We started from a 117-residue nanobody, modelled against a bacterial transcriptional regulator of the AraC family. Every structure and binding effect you will meet here was computed, and none was measured.

The target had this sequence: MPGQRPGVFPLPARSLLEGRLCLQLLPRSAYSGRDPVQWQTLGIALEHQWGVHAIDSDRRVDFDTPPGTLALTPPGVEVFSESAEGGEYLLVRWQLEDERPRIQRRLESTGHARGLALGRQLRRLLLEPDGDPLRLEATALEFVGLCDSMPAGNPRPRDFAGVLRRFAEDFAQPLSLAQLAAGQGQSQLRFLRDFTRAVGMTPHAYLLEVRVQAARRMIESADRPLAEIALDCGFAHQSHLGSAFRKVLGITPGDYRRRVTVR

The starting nanobody had this one: QVQLVESGGGLVQSGDSLRLSCTASGRTFSKMVMGWYRQAPGKRRELVADISPGGSTDYADSVKGRFTISRDNTKDTVYLQMNSLKPEDTAVYYCNAMHEDDWAEYWGKGTQVTVSS

Here is the predicted structure of the unmutated complex.
């Protein structure tokens, strides 16, 4: 679980419920750090990320976290993690006053579709600068409530790390579902179902996420025509980028540009 | 928009056969990956069989050798021939189509298959 990360336009942590909750959206950027977790933490990976971590241990092992991985970390569990590319990550931290933790180790649940949907909704609310604080708090409480239904089992769906890296590398190209499925030894529909279970969204929905996030980063880094950005990200034209960007991030590309350039 | 209409469900005895049909309309059927899913009460929906536009097929292990998926591109119809039916095959069967170019996915409303022992 990543800590503080520098980024081009990082969002500040939000204190909610008079300081009882802390909501953070951690940007896609390189990270290396140790998080001595003092508060109970629930986090969701919004983007694929990989690297090296040590969970409540000195033993560093490789990790590969698909999007849709929900992680619950109780207080006292130390997390070291390091990633050269990073990935966007949403988390909420809160204190367990007068309650004993029910879990004593970190729990993870992959393909958590509801957690991914709530995490993406929290991101949309955070990106609205005049957002509704009550709606943000209500959604954060809904997200925290996912703790009550966390399965205790280990994730073991098929390994889709290669496919996820292929999306990150080739998002601007026409991708063949038949070829991706064949590379996994699967029919197209079996691939679609297994990917959706492993990630919490369909391959098409995640490809859209990757394309929109790439466009977001291009908007942040340069003053380029939106029509050029659309083509560079694999959209047919600017209107396709506009509808996808709004669907994924809850704001138009033009409005997003205005916010990041006014800073 | 694609509409999928299933037919052929019903009540049968263990060991019997049943043929499901699903007719598609709206987009080019010959570009659709077609599939059958089923959902028994209290269970997750599962993929039973699928057939690519080129005719390649795949089956769940639990139905291999008993079920056959086929398609007729002149009638925009996919079929599921279900032989040697068992009570554990009892479920709502759903037709599914996915357009291979843009991965758009469509669902039928389902047809009930009940296999009594």
């Amino acid at each position: 679980m990543p800590g503080q990360r520098p980024g081009v336009f990082p969002l500040p942590a939000r204190s909610l419920l008079e300081g009882r909750l802390c909501l953070q959206l951690l940007p896609r950027s390189a990270y290396s750090g140790r998080d001595p977790v003092q508060w109970q933490t629930l986090g969701i990976a919004l983007e694929h990320q990989w690297g090296v971590h040590a969970i409540d241990s000195d033993r560093r092992v490789d990790f590969d976290t698909p999007p849709g991985t929900l992680a619950l970390t109780p207080p006292g569990v130390e997390v070291f993690s390091e990633s050269a590319e990073g990935g966007e990550y949403l988390l909420v931290r809160w204190q367990l006053e007068d309650e004993r933790p029910r879990i004593q180790r970190r729990l993870e649940s992959t393909g958590h579709a509801r957690g991914l949907a709530l995490g993406r909704q929290l991101r949309r609310l955070l990106l609205e600068p005049d957002g509704d604080p009550l709606r943000l708090e209500a959604t954060a409480l809904e997200f925290v409530g996912l703790c009550d239904s966390m399965p205790a089992g280990n994730p073991r769906p098929r390994d889709f790390a290669g496919v996820l890296r292929r999306f990150a590398e080739d998002f601007a190209q026409p991708l063949s579902l038949a070829q991706l499925a064949a590379g996994q030894g699967q029919s197209q529909l079996r691939f679609l179902r297994d990917f959706t279970r492993a990630v919490g969204m369909t391959p098409h929905a995640y490809l859209l996420e990757v394309r929109v996030q790439a466009a977001r980063r291009m908007i942040e880094s340069a003053d380029r025509p939106l029509a050029e950005i659309a083509l560079d990200c694999g959209f047919a034209h600017q209107s396709h980028l506009g509808s996808a960007f709004r669907k994924v991030l809850g704001i138009t590309p033009g409005d997003y540009r205005r916010r990041v350039t006014v800073r | 928009q694609v509409q999928l209409v299933e037919s052929g469900g019903g009540l049968v005895q263990s060991g019997d056969s049943l043929r499901l049909s699903c007719t598609a309309s709206g987009r080019t059927f010959s570009k659709m990956v077609m599939g059958w899913y089923r959902q028994a009460p209290g269970k997750r929906r599962e993929l039973v069989a699928d057939i690519s536009p080129g005719g390649s097929t795949d089956y769940a292990d639990s139905v291999k050798g008993r079920f056959t998926i086929s398609r007729d591109n002149t009638k925009d119809t996919v079929y599921l021939q279900m032989n040697s039916l068992k009570p554990e095959d009892t479920a709502v069967y759903y037709c599914n189509a996915m357009h291979e170019d843009d991965w758009a996915e469509y669902w039928g409303k389902g047809t009930q298959v009940t296999v009594s022992s």

Numbering ran sequentially along each chain, with no antibody scheme. The nanobody sat mainly over the target's stretch from Ser187 to Arg193. Its Val33 in CDR1, Leu47 in the framework, Asp50 in CDR2 and Met98 in CDR3 gathered around the target's Leu189. Its Tyr37 and Glu105 held the target's Arg193, its Asp58 and Tyr59 met the target's Arg190, and its Trp103 lay off toward the target's His204. Each design was made by mutating the running best, initially this nanobody.

The first design changed Asp58 to Glu and Met98 to Ile. Asp58, in CDR2, had rested on the target's Ser187 and formed a salt bridge with Arg190, while Met98 had lain against Leu177, Gln188 and Leu189. This binder was predicted to be a much weaker hit than the running best. It could not be placed reliably, so there were no new contacts to inspect. Branched isoleucine may have fitted poorly where flexible methionine had been, though either mutation could have been responsible.

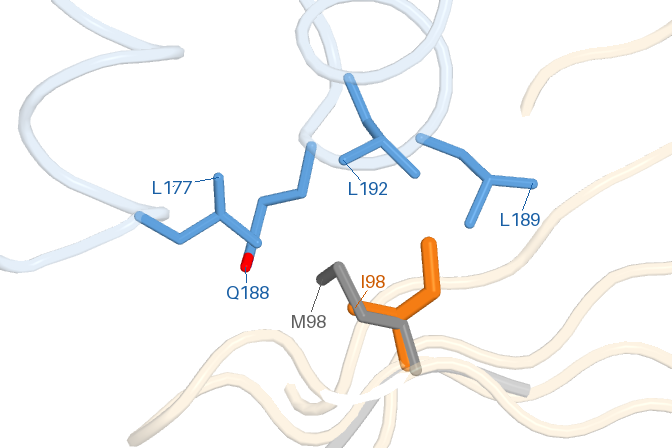
Met98 to Ile beside the target's Leu177, Gln188, Leu189 and Leu192, with the old side chain gray, the new one orange and target residues blue. Each close-up shows one of several predicted models, with close polar atoms joined by dashes; only those that persist from model to model count as bonds in the text.

Next came two CDR3 mutations, Asp102 to Glu and Glu105 to Tyr. Asp102 had only grazed the target's His204, whereas Glu105 had made a salt bridge with Arg193. Relative to the running best, the pair was predicted to bind far worse. No dependable pose emerged. The likelier cause was position 105, since neutral tyrosine cannot replace a charge pair with arginine.

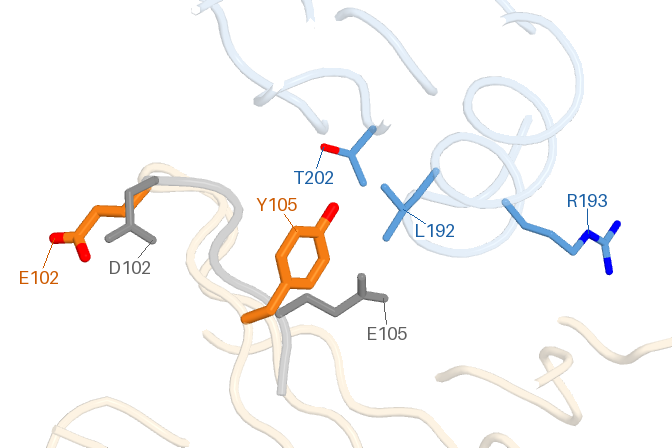
Glu105 to Tyr and Asp102 to Glu, with the target's Leu192, Arg193 and Thr202.

The third design combined Gly35 to Pro with Glu105 to Leu. Gly35, in CDR1, had brushed the target's Leu189, and Glu105 had been Arg193's charged partner. The mutations were expected to leave the binder much less able to bind, and its position was uncertain. Leucine offered the arginine no charge, and proline may also have distorted the binder's strand.

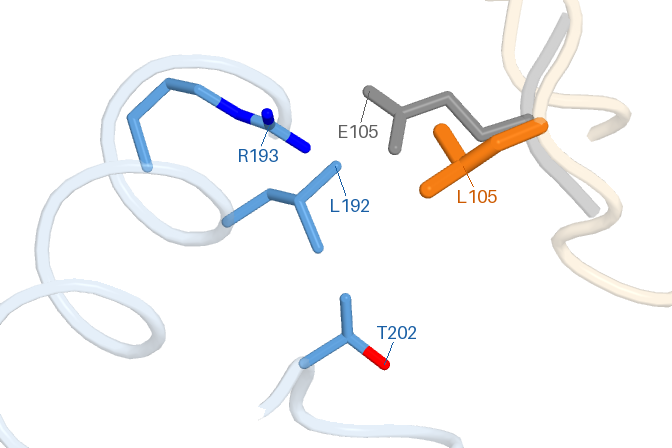
Glu105 to Leu, laid onto the earlier pose, with the target's Leu192, Arg193 and Thr202.

Then we had Glu100 to Met and Trp103 to Leu, both in CDR3. Glu100 had hardly reached the target's Gln188, while Trp103 had covered Leu177, Leu180, Pro203 and His204. This variant was predicted to show weaker binding than the running best. With no trustworthy pose, we could only guess that leucine gave up the ring's contacts without finding others, or that methionine unsettled the loop.

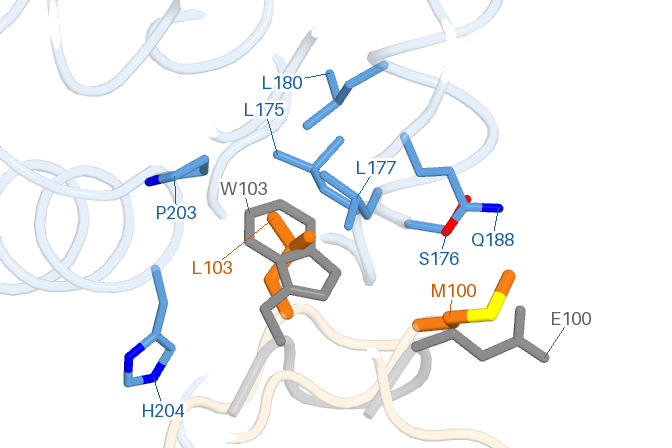
Trp103 to Leu and Glu100 to Met, with target residues including Leu177, Leu180, Gln188, Pro203 and His204.

The fifth design took Asp50 to Asn and Asn96 to Ile. Asp50 had hydrogen-bonded to the target's Ser187 and leaned on Leu189, which Asn96, in CDR3, only skimmed. The substitutions reduced predicted affinity, and the binder's placement was unclear. Asparagine keeps aspartate's shape but lacks its charge, which may have mattered, although the isoleucine could equally have been the cause.

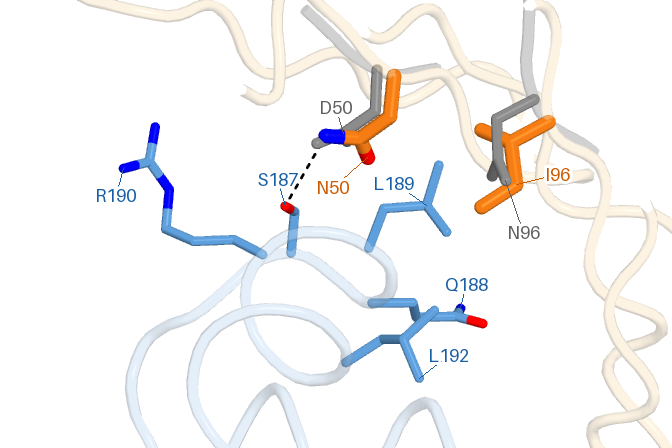
Asp50 to Asn and Asn96 to Ile, with the target's Ser187 through Arg190 and Leu192.

Val33 to Trp came together with Asp58 to Arg. Val33 had nestled against the target's Gln188 and Leu189, and Asp58 had paired with Arg190. This binder was a far weaker hit than the running best, by prediction, and had no convincing pose. Tryptophan may have been too bulky for valine's place, and the new arginine may have repelled the target's own.

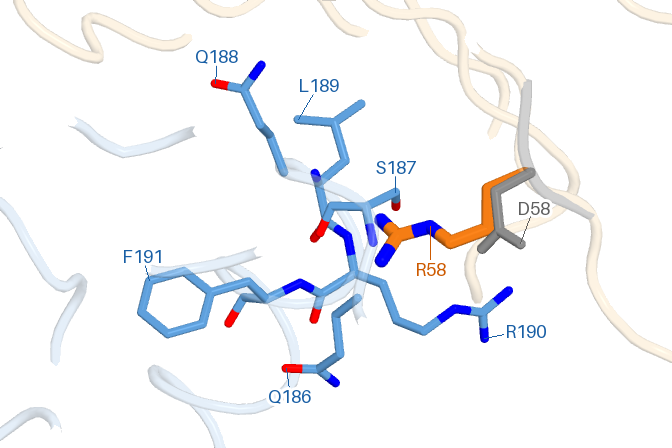
Asp58 to Arg, laid onto the earlier pose, beside the target's Gln186 through Phe191.

The seventh design changed both CDR2 aspartates, Asp50 to Leu and Asp58 to Glu. Both had touched the target's Ser187, with Asp50 also meeting Leu189 and Asp58 meeting Arg190. Compared with the running best, it was computed to bind much worse. No reliable complex formed in the model. Leucine's side chain cannot hydrogen-bond to serine, a plausible cost, though the longer acid at 58 may have contributed.

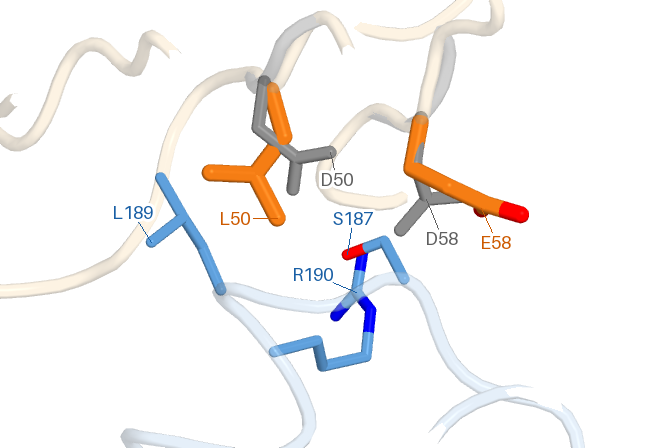
Asp58 to Glu and Asp50 to Leu, laid onto the earlier pose, with the target's Ser187, Leu189 and Arg190.

Then Asp50 to Gln was tried alone, at the position that had bonded to the target's Ser187 beside Leu189. It was predicted to leave the binder far less able to bind. The pose was again unresolved, but here one mutation accounted for the result. Glutamine can hydrogen-bond, so polarity alone seemed insufficient, and aspartate's short reach, its charge or both probably mattered.

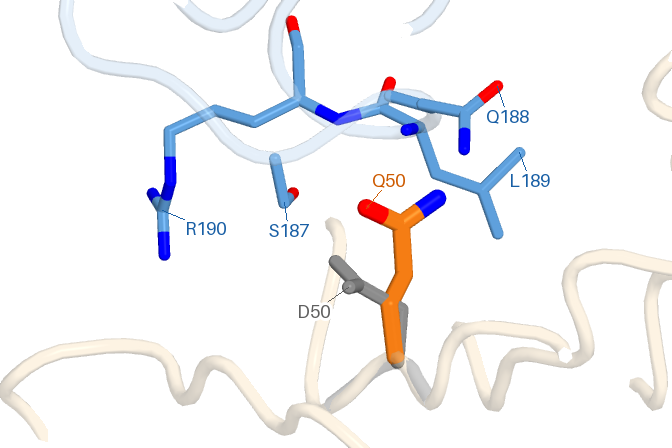
Asp50 to Gln, laid onto the earlier pose, with the target's Ser187 through Arg190.

The ninth design paired Asp50 to Lys with Tyr59 to Phe. Asp50 had engaged the target's Ser187 and Leu189, and Tyr59, also in CDR2, had hydrogen-bonded to Arg190 through its backbone. This variant was expected to show much weaker binding than the running best, and it found no credible position. Phenylalanine could still offer that backbone bond, so suspicion fell on the long, positive lysine, close to a target arginine.

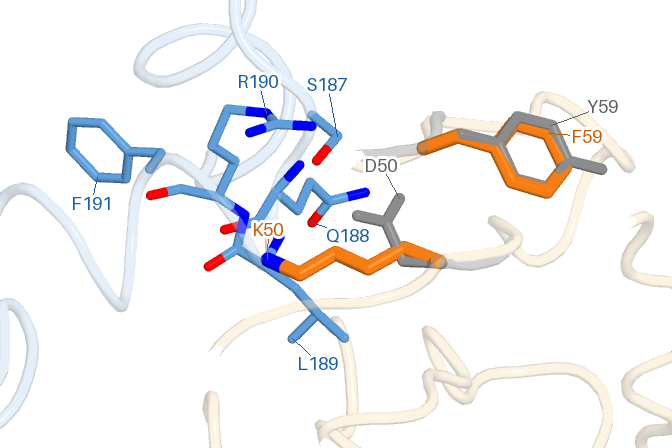
Asp50 to Lys and Tyr59 to Phe, laid onto the earlier pose, with the target's Ser187 through Phe191.

Next was Trp103 to Lys alone, replacing the ring that had lain on the target's Leu177, Leu180, Pro203 and His204. The substitution greatly enhanced predicted affinity, and this design became the running best. The whole pose shifted, with Lys103 now against the target's Ala113 and Thr196. The binder's Asp50 gained hydrogen bonds to the side chain and backbone of the target's Gln188. Its Val33 traded Gln188 for Leu192, while its Leu47 left Leu189 and Arg190.

Lysine made no salt bridge, so the gain probably came from reseating the interface. Leucine at 103 had brought no such benefit, although it had a companion mutation, so simply removing the ring may not have been enough.

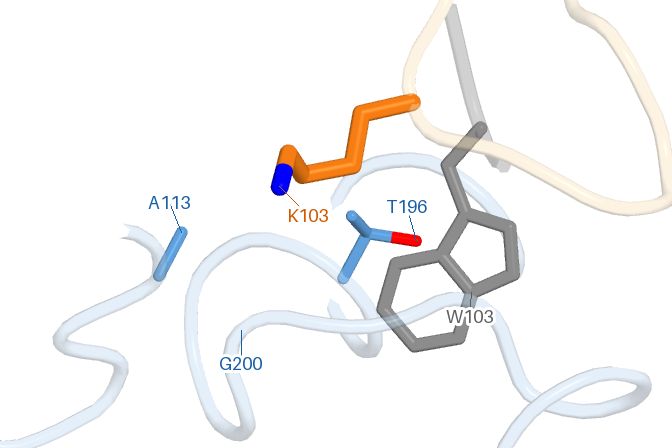
Trp103 to Lys, with the old binder laid onto the new pose, near the target's Ala113, Thr196 and Gly200.

On that Lys103 background came Met98 to Val. The methionine by now lay across the target's Leu189, Leu192 and Arg193. The binder with valine was predicted to be a much weaker hit than the running best, and could not be positioned with confidence. Valine, branched near the backbone like the earlier isoleucine, probably lacked the reach and flexibility to cover this patch.

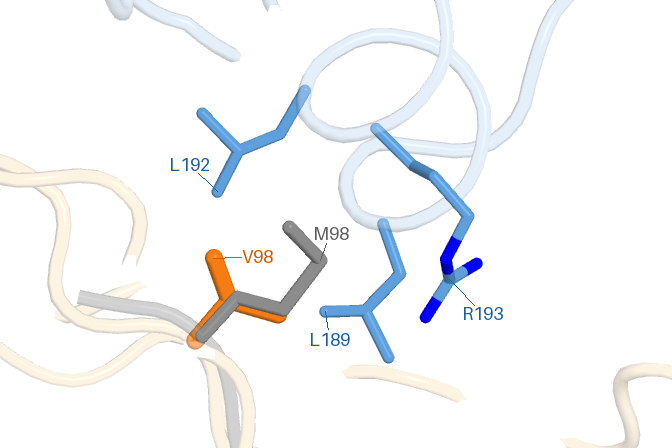
Met98 to Val, laid onto the earlier pose, with the target's Leu189, Leu192 and Arg193.

The twelfth design took Glu105 to Arg, where the salt bridge with the target's Arg193 had survived the shift. Relative to the running best, it was expected to bind far worse. There was no firm pose to read, but attraction had presumably become repulsion. Like tyrosine and leucine before it, arginine removed the negative charge.

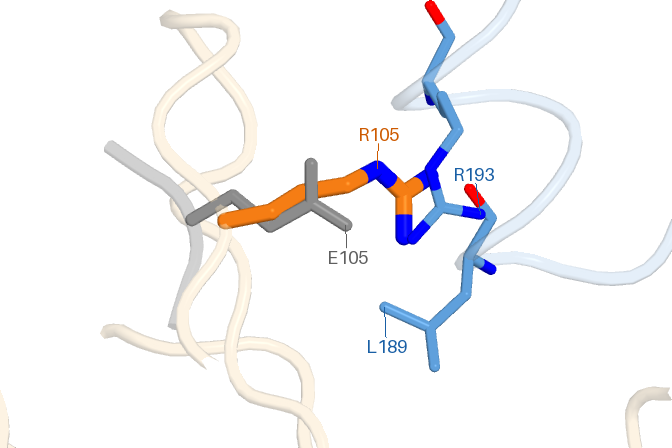
Glu105 to Arg, laid onto the earlier pose, with the target's Leu189 and Arg193.

Glu105 to Arg was then combined with Ser52 to Thr. Ser52, in CDR2, had lightly touched the target's Gln188, and Glu105 had paired with Arg193. The pair was predicted to leave the binder much less able to bind, with no settled pose. The charge reversal had done as much alone, so we learned little about the threonine.

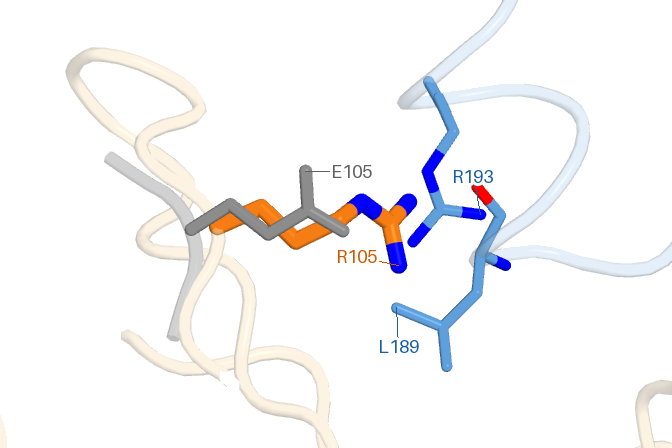
Glu105 to Arg in the double mutant, laid onto the earlier pose, with the target's Leu189 and Arg193.

The fourteenth design had Val33 to Asn and Asp50 to Gln. Val33 had sat among the target's Leu177, Leu189 and Leu192, while Asp50 had hydrogen-bonded to Gln188's side chain and to the backbone of Gln188 and Leu189. The variant was predicted to show far weaker binding than the running best, and its placement was doubtful. Polar asparagine was probably ill suited to the leucines, and glutamine may have disrupted the close hydrogen bonds.

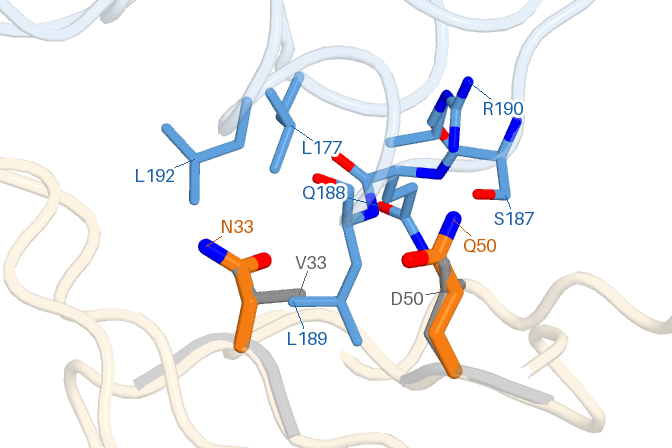
Asp50 to Gln and Val33 to Asn, laid onto the earlier pose, with target residues including Leu177, Gln188, Leu189 and Leu192.

Then came Asp58 to Pro with Asp102 to Glu. Since the shift, Asp58 had rested on the target's Ser187 without its old salt bridge, and Asp102 had just brushed Thr202. The substitutions enhanced predicted affinity, and both were carried into a new running best. Pro58 made no lasting target contact, and Glu102 still only brushed Thr202. However, the binder's Ser52 and the backbone of its Gly55 gained hydrogen bonds to the target's Gln188. Proline may have shaped CDR2 to favor these, but neither mutation was tested alone.

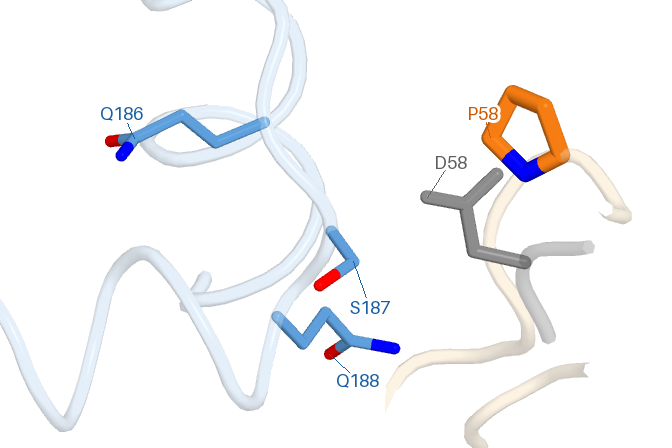
Asp58 to Pro, with the target's Gln186, Ser187 and Gln188.

On that design, Ser52 to Thr altered a residue that now hydrogen-bonded to the target's Gln188. The resulting binder was a much weaker predicted hit than the running best, and had no reliable pose. Threonine kept the hydroxyl, so its extra methyl group may have crowded the site or turned the hydroxyl away.

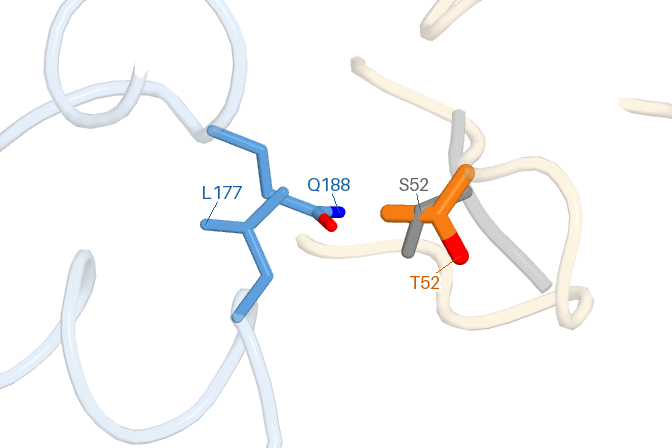
Ser52 to Thr, with the target's Leu177 and Gln188.

The best design overall therefore carried Asp58 to Pro, Asp102 to Glu and Trp103 to Lys. It was predicted to bind far better than the start, with moderate confidence in the modelled interface.

Its sequence was: QVQLVESGGGLVQSGDSLRLSCTASGRTFSKMVMGWYRQAPGKRRELVADISPGGSTPYADSVKGRFTISRDNTKDTVYLQMNSLKPEDTAVYYCNAMHEDEKAEYWGKGTQVTVSS

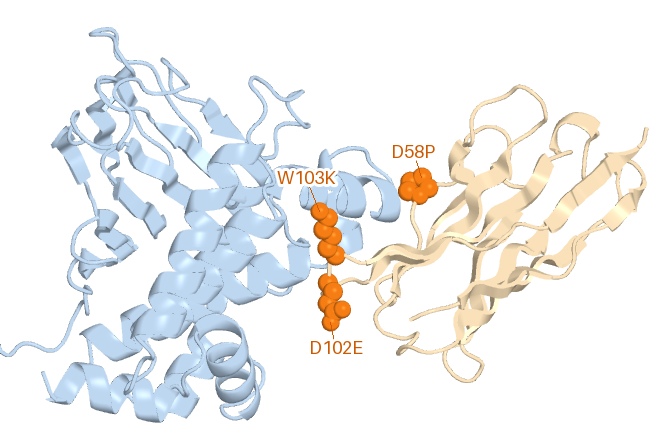
The final complex, with the target pale blue, the binder pale orange and the side chains that differ from the start as orange spheres.

So what did this target want? The predictions favored compact polar groups around its Ser187 and Gln188: the binder's Asp50 and Ser52, helped by the Gly55 backbone. They favored hydrophobic cover for its helical Leu177, Leu189 and Leu192, from a small Val33 and a long, flexible Met98. For its Arg193 they favored an acid at binder position 105, with hydrogen bonds from Tyr37 and Asn96.

Toward the edge, the predictions preferred lysine to tryptophan at binder position 103, near the target's Thr196. They also favored Pro58 and Glu102 as a pair, so the original salt bridge to the target's Arg190 appeared dispensable. They argued against replacing the binder's Asp50, losing the negative charge at 105, or putting branched side chains at 52 or 98, and less directly against a bulky or polar residue at 33.